# Minibinder mutations against a bacterial polyphosphate glucokinase

The site on this bacterial polyphosphate glucokinase mixes oily side chains with charged groups and loop backbone. The chemical problem for a binder is to cover the former without leaving the latter short of partners. Structures and outcomes here were computed rather than measured, each effect on binding being a prediction from a modelled interface.

Target sequence: MEVLGIDIGGSGMKAAIVDLKTGEFIGKRKRFKTPQPATPEAMMKTVVKLQKHFDWSGSIGCGFPAAIIDGTVKTASNIDKSWIEKPLANMIRKATGCATRVMNDVDVAGLAEMRFGAGKDHGGTVLILALGTGIGSALFHNQQLMPNTELGHIQFKGDIAEAYAANSIRENEDLSWEVWGKRLNQYLVEVHKLFWPDLIILGGGVSKKFKKYEKYIDSRLNVIPAELKNHAGIVGAACQFL

Starting binder sequence: MSERFEEKMERFERLAKKAPQSEELRDELRRAFRELLRESLNVKEPAKYFRRMLSILSEFRKKEKKKKKKKKR

Predicted structure:
């Protein structure tokens, strides 16, 4: 079964055809910049451009940077606020004529990791943390997703946790790997003490640099980097049809 | 099934209030959390119940931190 996976982000909208049996791309990925301002109308035009690029009439799976309930956008942190309460799944179906499923962007990346990556065959409580502009989370138990968890928003160090430990904080404050790695460790220890995940998988671009900060993370925490890297969002978006 | 789930949530909350008192109660809290997490995947709007469980555990963490400060004094 083949599905067009679309990974919608704040800076880019990426798509590829995914073979659901293997989790591999069929052909090459295509990326367009996310329109600015990122309004529903502008972004739907980009979705149609992606569909036409692939000459696609099959199913579409989409990851979106917001909480999603019944195909409807519920939050807007890093996208235009006009998205709130928009029926994204139905909008894509109407614009493309394709059967469509949508989910939070970190949740879909988690689906990919649990199916084809670092979480494959893991039966326990697995937490995926996407470390980027903020901290996104995907929570799984016995391979089943608990959607829309938002663990970057828990209170920590006098503010929400992502204000302390997100990768954007490392970049904006020009923190060394040591200083930031120790901050990240404090957050991971708090999460582990809070609800005892069996495995923590670190995602986002900074996971490619795991070797640079790994030694500052408590070795008793079961923390590993994501395996699918920048493909997880597209693959996971498609995995909604499994 | 949701009535049984709510009863388990209430017991979990009572257990969390007692857990700072002993290591045995902390272990029971951990096990109860894992049972509730597994079962919450079968209820309507499971993230709502997950947030409720986190709120309960946050209160447990506050009580643990208070005990840690008292020991340091």
């Amino acid at each position: 079964m083949e599905v067009l996976g679309i990974d919608i982000g704040g800076s880019g909208m990426k798509a590829a055809i995914v073979d659901l049996k293997t989790g591999e791309f069929i052909g090459k990925r295509k990326r367009f910049k996310t329109p600015q301002p990122a309004t529903p109308e502008a972004m739907m035009k980009t979705v149609v451009k992606l569909q036409k690029h692939f000459d696609w009439s099959g199913s579409i799976g989409c990851g979106f940077p917001a909480a999603i309930i019944d195909g409807t956008v519920k939050t807007a942190s890093n996208i235009d606020k006009s998205w709130i309460e928009k029926p994204l799944a139905n909008m894509i179906r109407k614009a493309t004529g394709c059967a469509t499923r949508v989910m939070n962007d970190v949740d879909v990346a988690g689906l990919a990791e649990m199916r084809f990556g670092a979480g494959k065959d893991h039966g326990g409580t697995v937490l995926i943390l996407a470390l980027g502009t903020g901290i996104g989370s995907a929570l799984f138990h016995n391979q089943q997703l608990m959607p829309n968890t938002e663990l970057g928003h828990i209170q920590f160090k006098g503010d929400i946790a992502e204000a302390y430990a997100a990768n954007s904080i490392r970049e904006n404050e020009d923190l060394s790997w040591e200083v930031w790695g120790k901050r990240l460790n404090q957050y991971l220890v708090e999460v582990h003490k809070l609800f005892w995940p069996d495995l923590i998988i670190l995602g986002g671009g900074v996971s490619k640099k795991f070797k640079k900060y790994e030694k500052y993370i408590d070795s008793r925490l079961n923390v590993i980097p994501a395996e699918l890297k920048n493909h997880a969002g597209i693959v996971g978006a498609a995995c909604q049809f499994l | 099934m949701s009535e049984r789930f709510e009863e388990k949530m209430e017991r979990f909350e009572r257990l969390a209030k007692k857990a700072p008192q002993s290591e045995e109660l902390r272990d029971e809290l951990r096990r109860a959390f894992r049972e509730l997490l597994r079962e919450s995947l079968n209820v309507k709007e499971p993230a709502k119940y997950f947030r409720r469980m986190l709120s309960i555990l946050s209160e447990f963490r506050k009580k643990e931190k208070k005990k840690k400060k008292k020991k340091k004094r």

The 73-residue starting binder had no reliably modelled pose. Each mutant was built from and compared with the incumbent, the best design up to that point. All mutations were in the binder.

## 1. L29A/L41K

Predicted binding verdict for L29A/L41K: worsened. Two leucines in binder helix 2 gave way to a small side chain and a charged one. Neither design docked convincingly, so contacts could not explain the decline.

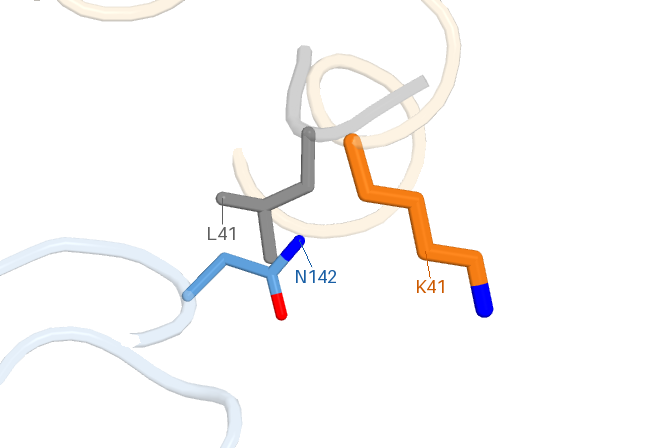
L41K near target Asn142, with the old binder laid onto the new pose (old side chain gray, new orange, target residues blue). The close-ups each come from a single predicted structure, whose polar contacts are dashed; the text follows the consensus of the predictions, so the two can differ.

## 2. S58D

With S58D, the complex was predicted to form less readily. The mutation put a negative charge on binder helix 3, but the pose remained too uncertain to suggest a cause.

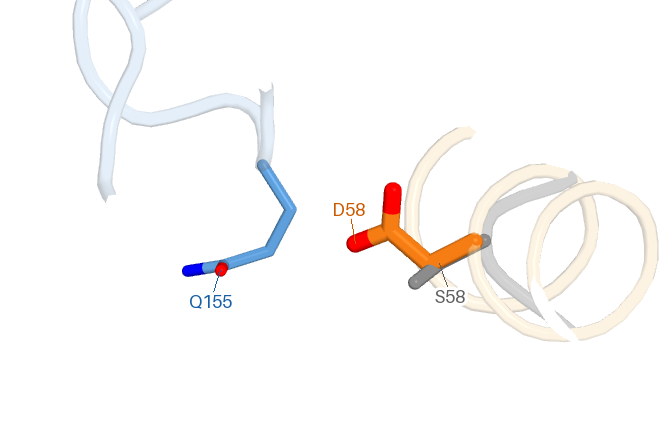
S58D near target Gln155, with the old binder laid onto the new pose.

## 3. L29I/R51S

Predicted binding by L29I/R51S trailed the incumbent's. Helix 2 gained a β-branched residue and helix 3 lost a positive charge, again without a dependable pose to interpret.

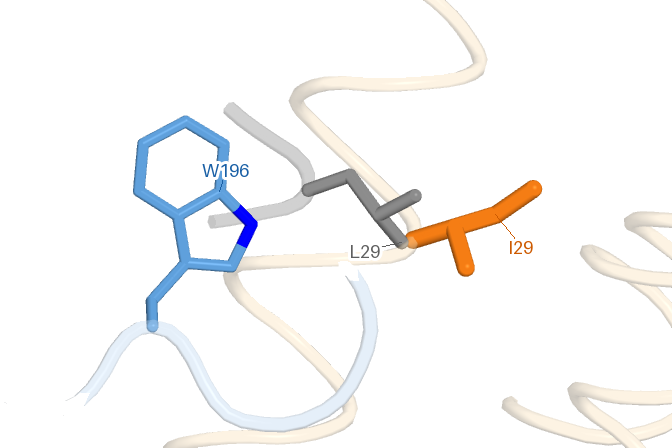
L29I beside target Trp196.

## 4. A47Q

A47Q yielded a binder modelled to grip far more firmly, and it became the incumbent. A credible pose emerged, with Gln47 in helix 3 grazing target loop residues Ile69, Met146, Pro147 and Asn148. Glutamine's reach and polar tip may have suited this mixed surface, though such light contact hardly explained so large a gain.

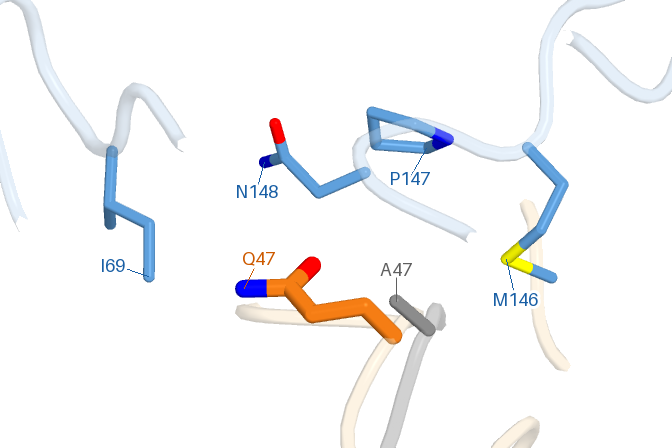
A47Q with target Ile69, Met146, Pro147 and Asn148.

## 5. Q47A/F50M

Q47A/F50M was predicted to be strongly affinity-lowering, and the pose became unreliable. It undid the previous gain and replaced binder Phe50, which had rested on target Leu139, Met146, Thr149 and Leu151. Flexible methionine may have filled that patch less well, but the reversion alone could have accounted for the fall.

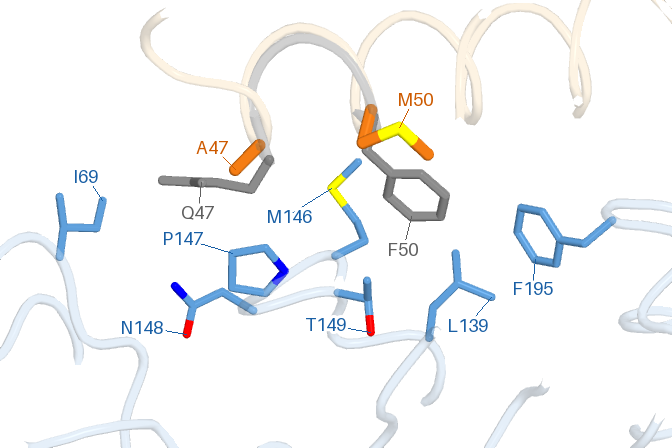
Q47A/F50M laid onto the earlier design's pose, with target residues including Ile69, Leu139, Met146 and Pro147.

## 6. R30K/F33Y

The computed verdict on R30K/F33Y was much worse binding, with no dependable pose. In helix 2, Arg30 had lain against target Trp196, and Phe33 against Phe195 and Trp196. Both mutations were conservative, and the contacts did not explain the collapse.

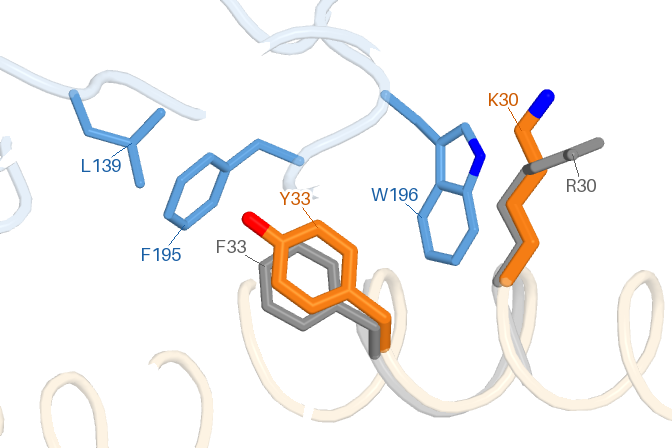
R30K/F33Y with target Leu139, Phe195 and Trp196.

## 7. R30K/S58Q

With R30K/S58Q, the complex was expected to form far more readily, and both mutations were carried forward. Lys30 kept the packing on target Trp196. Ser58 had only brushed target Leu194, whereas Gln58 also reached Ile154 and Gln155. Binder Leu37 gained contact with Met146, and binder Leu54 with Leu151, suggesting that the helices sat more snugly.

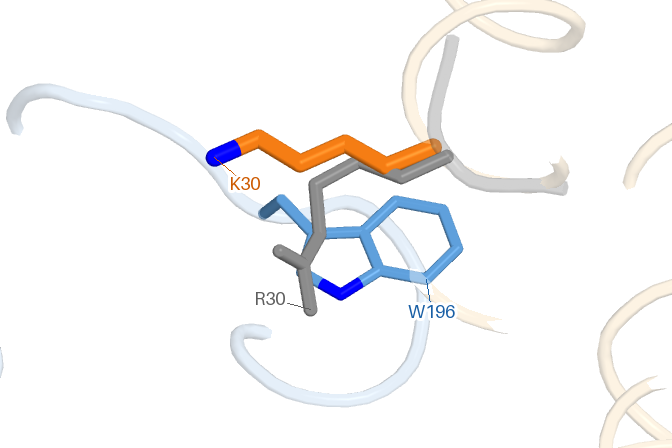
R30K beside target Trp196.

## 8. V43E

Modelled binding by V43E resembled the incumbent's, and it was not kept. Neither valine nor glutamate at this binder loop position touched the target consistently. Binder Leu37 lost its packing on target Leu139 and Met146 at no evident cost.

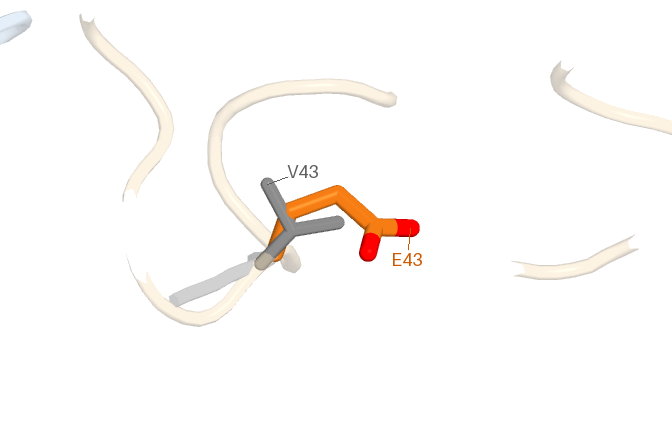
V43E, with no target residue near enough to draw.

## 9. F33Y

F33Y gave a binder predicted to grip about as firmly, and the incumbent stayed. Tyrosine preserved the ring's packing on target Phe195 and Trp196, although binder Leu37 again lost contacts. This design differed from mutant 6 only by S58Q, so Gln58 appeared to be what made the Lys30/Tyr33 combination tolerable.

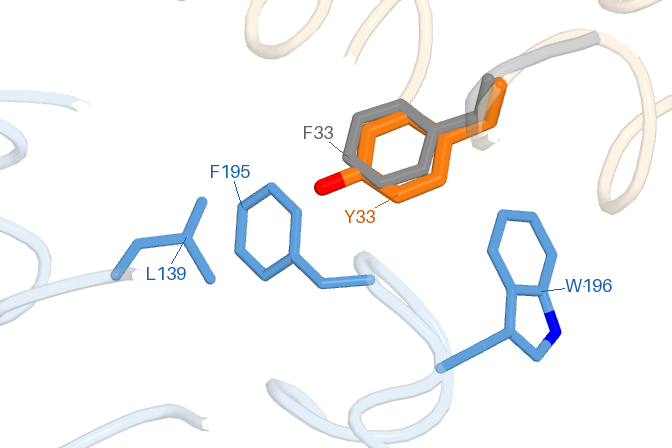
F33Y with target Leu139, Phe195 and Trp196.

## 10. L29K/R61F

L29K/R61F was computed to be sharply affinity-lowering. Lys29 still touched target Trp196, and Phe61 still lay against Lys193 and Leu194, but Arg61's salt bridge to target Glu190 was gone. Binder Leu37, Leu54 and Leu57 each lost a hydrophobic contact. These losses probably outweighed new contacts from binder Arg51 and Gln58, though neither mutation could be blamed alone.

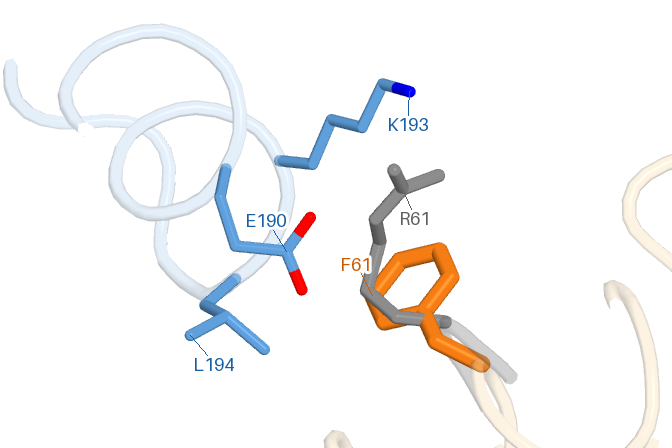
R61F with target Glu190, Lys193 and Leu194.

## 11. K30Y/S40Q

For K30Y/S40Q, the predicted verdict was much weaker binding, and the pose became uncertain. Binder Lys30 had packed against target Trp196, while Ser40, also in helix 2, had skimmed Met146. Both replacements were bulkier, so either may have crowded the interface.

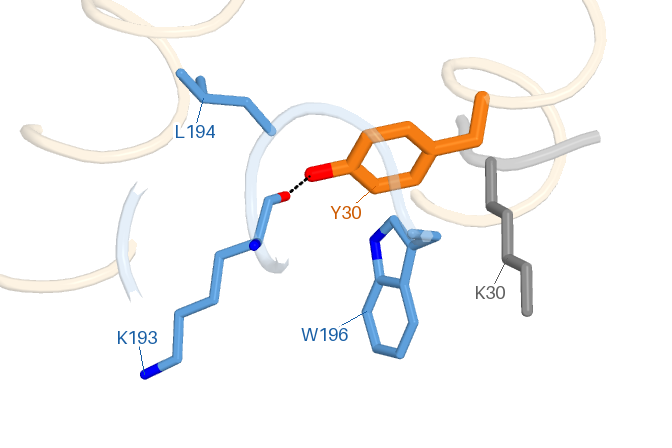
K30Y with target Lys193, Leu194 and Trp196.

## 12. F60Y

With F60Y, the complex was expected to form about as readily, and the mutation was dropped. Phe60 in helix 3 had only grazed target Lys193 and Trp196, and tyrosine grazed Lys193 alone. This peripheral position seemed to have room for a hydroxyl.

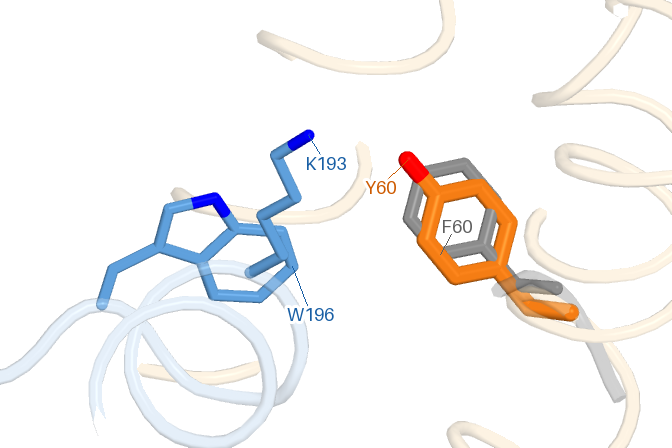
F60Y with target Lys193 and Trp196.

## 13. F33I/P46V

Predicted binding by F33I/P46V fell far behind the incumbent's, leaving no trustworthy pose. Isoleucine removed the ring that had met target Phe195 and Trp196. Valine replaced the proline early in helix 3 that had rested on target Met146 and Pro147. Either lost aromatic packing or altered helix geometry could have been responsible.

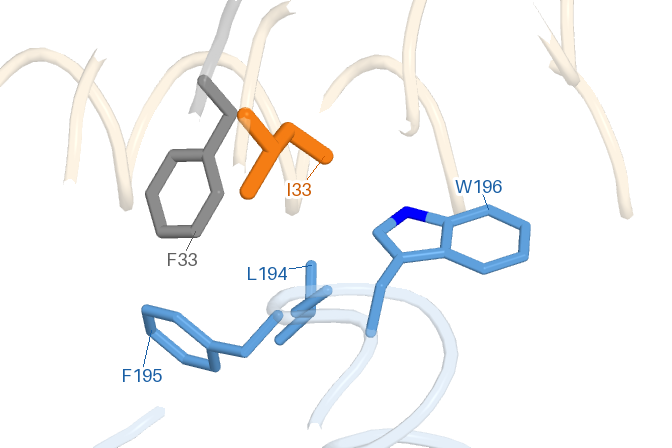
F33I with target Leu194, Phe195 and Trp196.

## 14. R34L/E45G

R34L/E45G yielded a binder modelled to hold about as firmly, and it was not adopted. Arg34 in helix 2 had formed a salt bridge with target Asp198 and a hydrogen bond to the Trp196 backbone; leucine merely brushed Thr125 and His141. Gly45, in the binder loop, gave up a faint contact with target Ile69. Arg34's bonds thus seemed dispensable, perhaps offset by a new hydrogen bond from binder Arg51 to the target's Asn148 backbone.

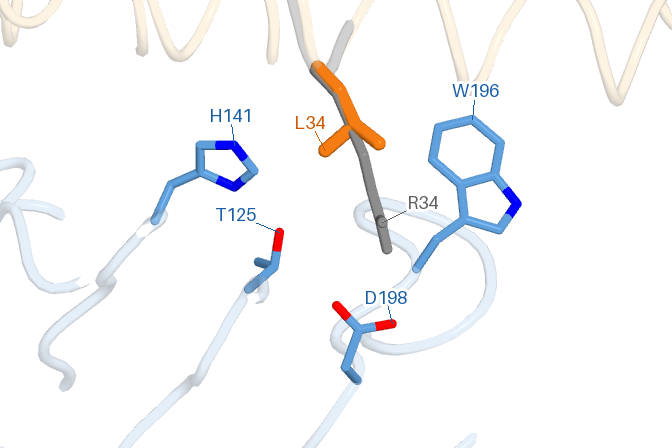
R34L with target Thr125, His141, Trp196 and Asp198.

## 15. R61N/K65E

R61N/K65E came out as affinity-lowering in the prediction. Both original helix 3 residues had formed salt bridges with target Glu190. Their replacements turned to target Lys193, Asn61 hydrogen-bonding to its backbone and Glu65 pairing with its charge. That seemed a poor exchange, and binder Leu29, Leu37 and Gln47 also lost packing.

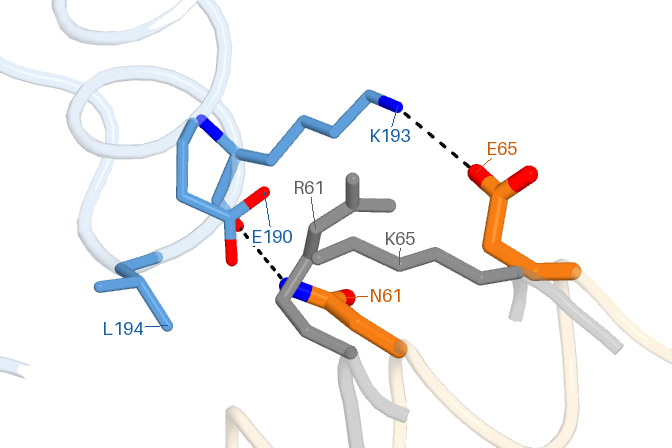
R61N/K65E with target Glu190, Lys193 and Leu194.

## 16. K65R

The computed verdict on K65R was steady binding, so the incumbent remained. Arginine kept the salt bridge to target Glu190, suggesting that either positive side chain would serve. Binder Leu54 and Leu57 lost contact with target Phe195 without a clear penalty.

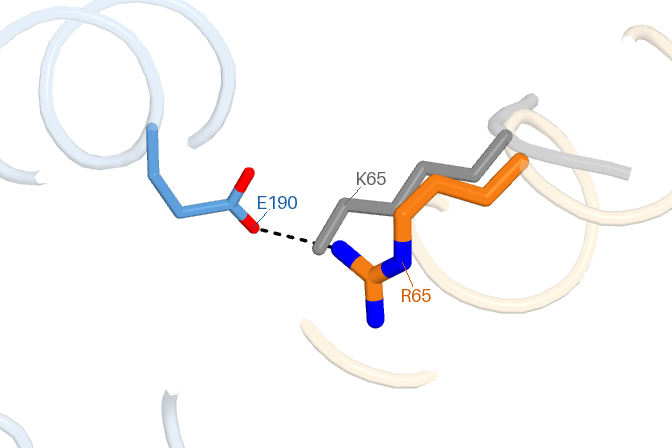
K65R with target Glu190.

## 17. R34K/L54W

With R34K/L54W, the complex was predicted to form more readily, and this became the incumbent. Lys34 retained the bonds to target Asp198 and the Trp196 backbone, adding packing on Trp196 and a hydrogen bond to Thr125. In helix 3, Trp54 kept leucine's contacts with target Leu151, Ile154 and Phe195 while extending to Glu150 and His153. Binder Arg51 gained hydrogen bonds to the backbone of Asn148 and Thr149. The broad indole plausibly covered more surface, but the two mutations shared the credit.

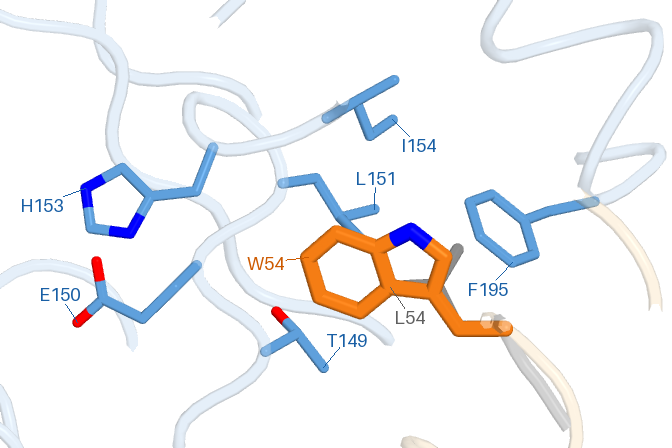
L54W with target Thr149, Glu150, Leu151, His153, Ile154 and Phe195.

## 18. L57A

Modelled binding by L57A trailed the incumbent's by a wide margin. Leu57 in helix 3 had nestled against target Leu194, Phe195 and Trp196, whereas alanine only just reached Leu194. Binder Arg51 also lost both backbone hydrogen bonds, and Gln47 its contact with Pro147. Shortening this one side chain probably left a hydrophobic gap and unsettled the helix.

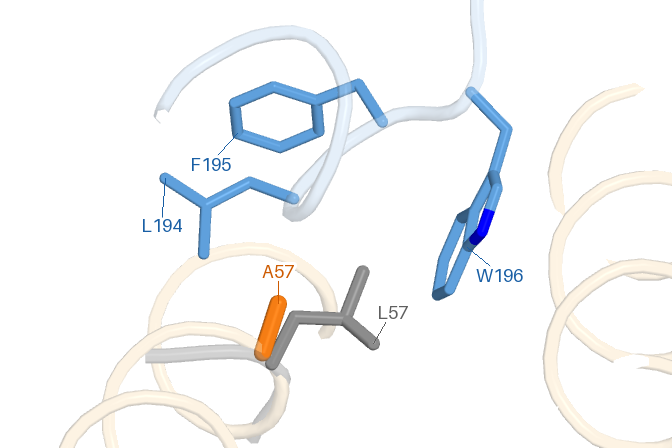
L57A with target Leu194, Phe195 and Trp196.

## The resulting design

The best design was mutant 17, carrying R30K/R34K/A47Q/L54W/S58Q. It had a confidently modelled interface and far better predicted binding than the start.

Final binder sequence: MSERFEEKMERFERLAKKAPQSEELRDELKRAFKELLRESLNVKEPQKYFRRMWSILQEFRKKEKKKKKKKKR

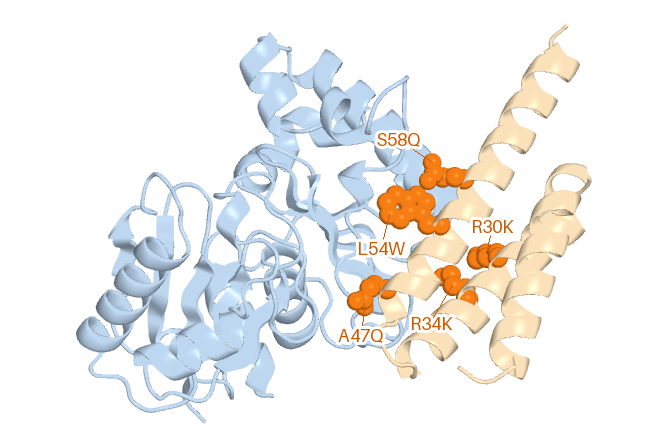
The final complex, with the target pale blue, the binder pale orange and side chains that differ from the start as orange spheres.

## What this target wants

The predictions favored a hydrophobic core across binder helices 2 and 3. Leu57, against target Leu194, Phe195 and Trp196, had the most direct support. Around it, the favored designs had phenylalanine or tyrosine at 33, Phe50 on the Leu139/Met146/Leu151 patch and a large nonpolar residue at 54, tryptophan in the best design. Binder Leu29 and Lys30 covered Trp196, while Leu37, Leu41 and Pro46 covered Met146.

At the rim, the models favored glutamine at binder positions 47 and 58, although Gln58 was not among the final contacts. They also favored positive side chains at 61 and 65 facing target Glu190. Binder Lys34 paired with Asp198 and Arg51 bonded to the Asn148/Thr149 backbone, though a charge at 34 appeared optional. Positions 43 and 60 tolerated the substitutions tried.

The predictions argued most clearly against shrinking Leu57. With less certainty, because the mutations came in pairs, they disfavored losing the rings at 33 or 50, replacing Pro46, adding bulk at 30 or 40, and giving up the charges that met Glu190.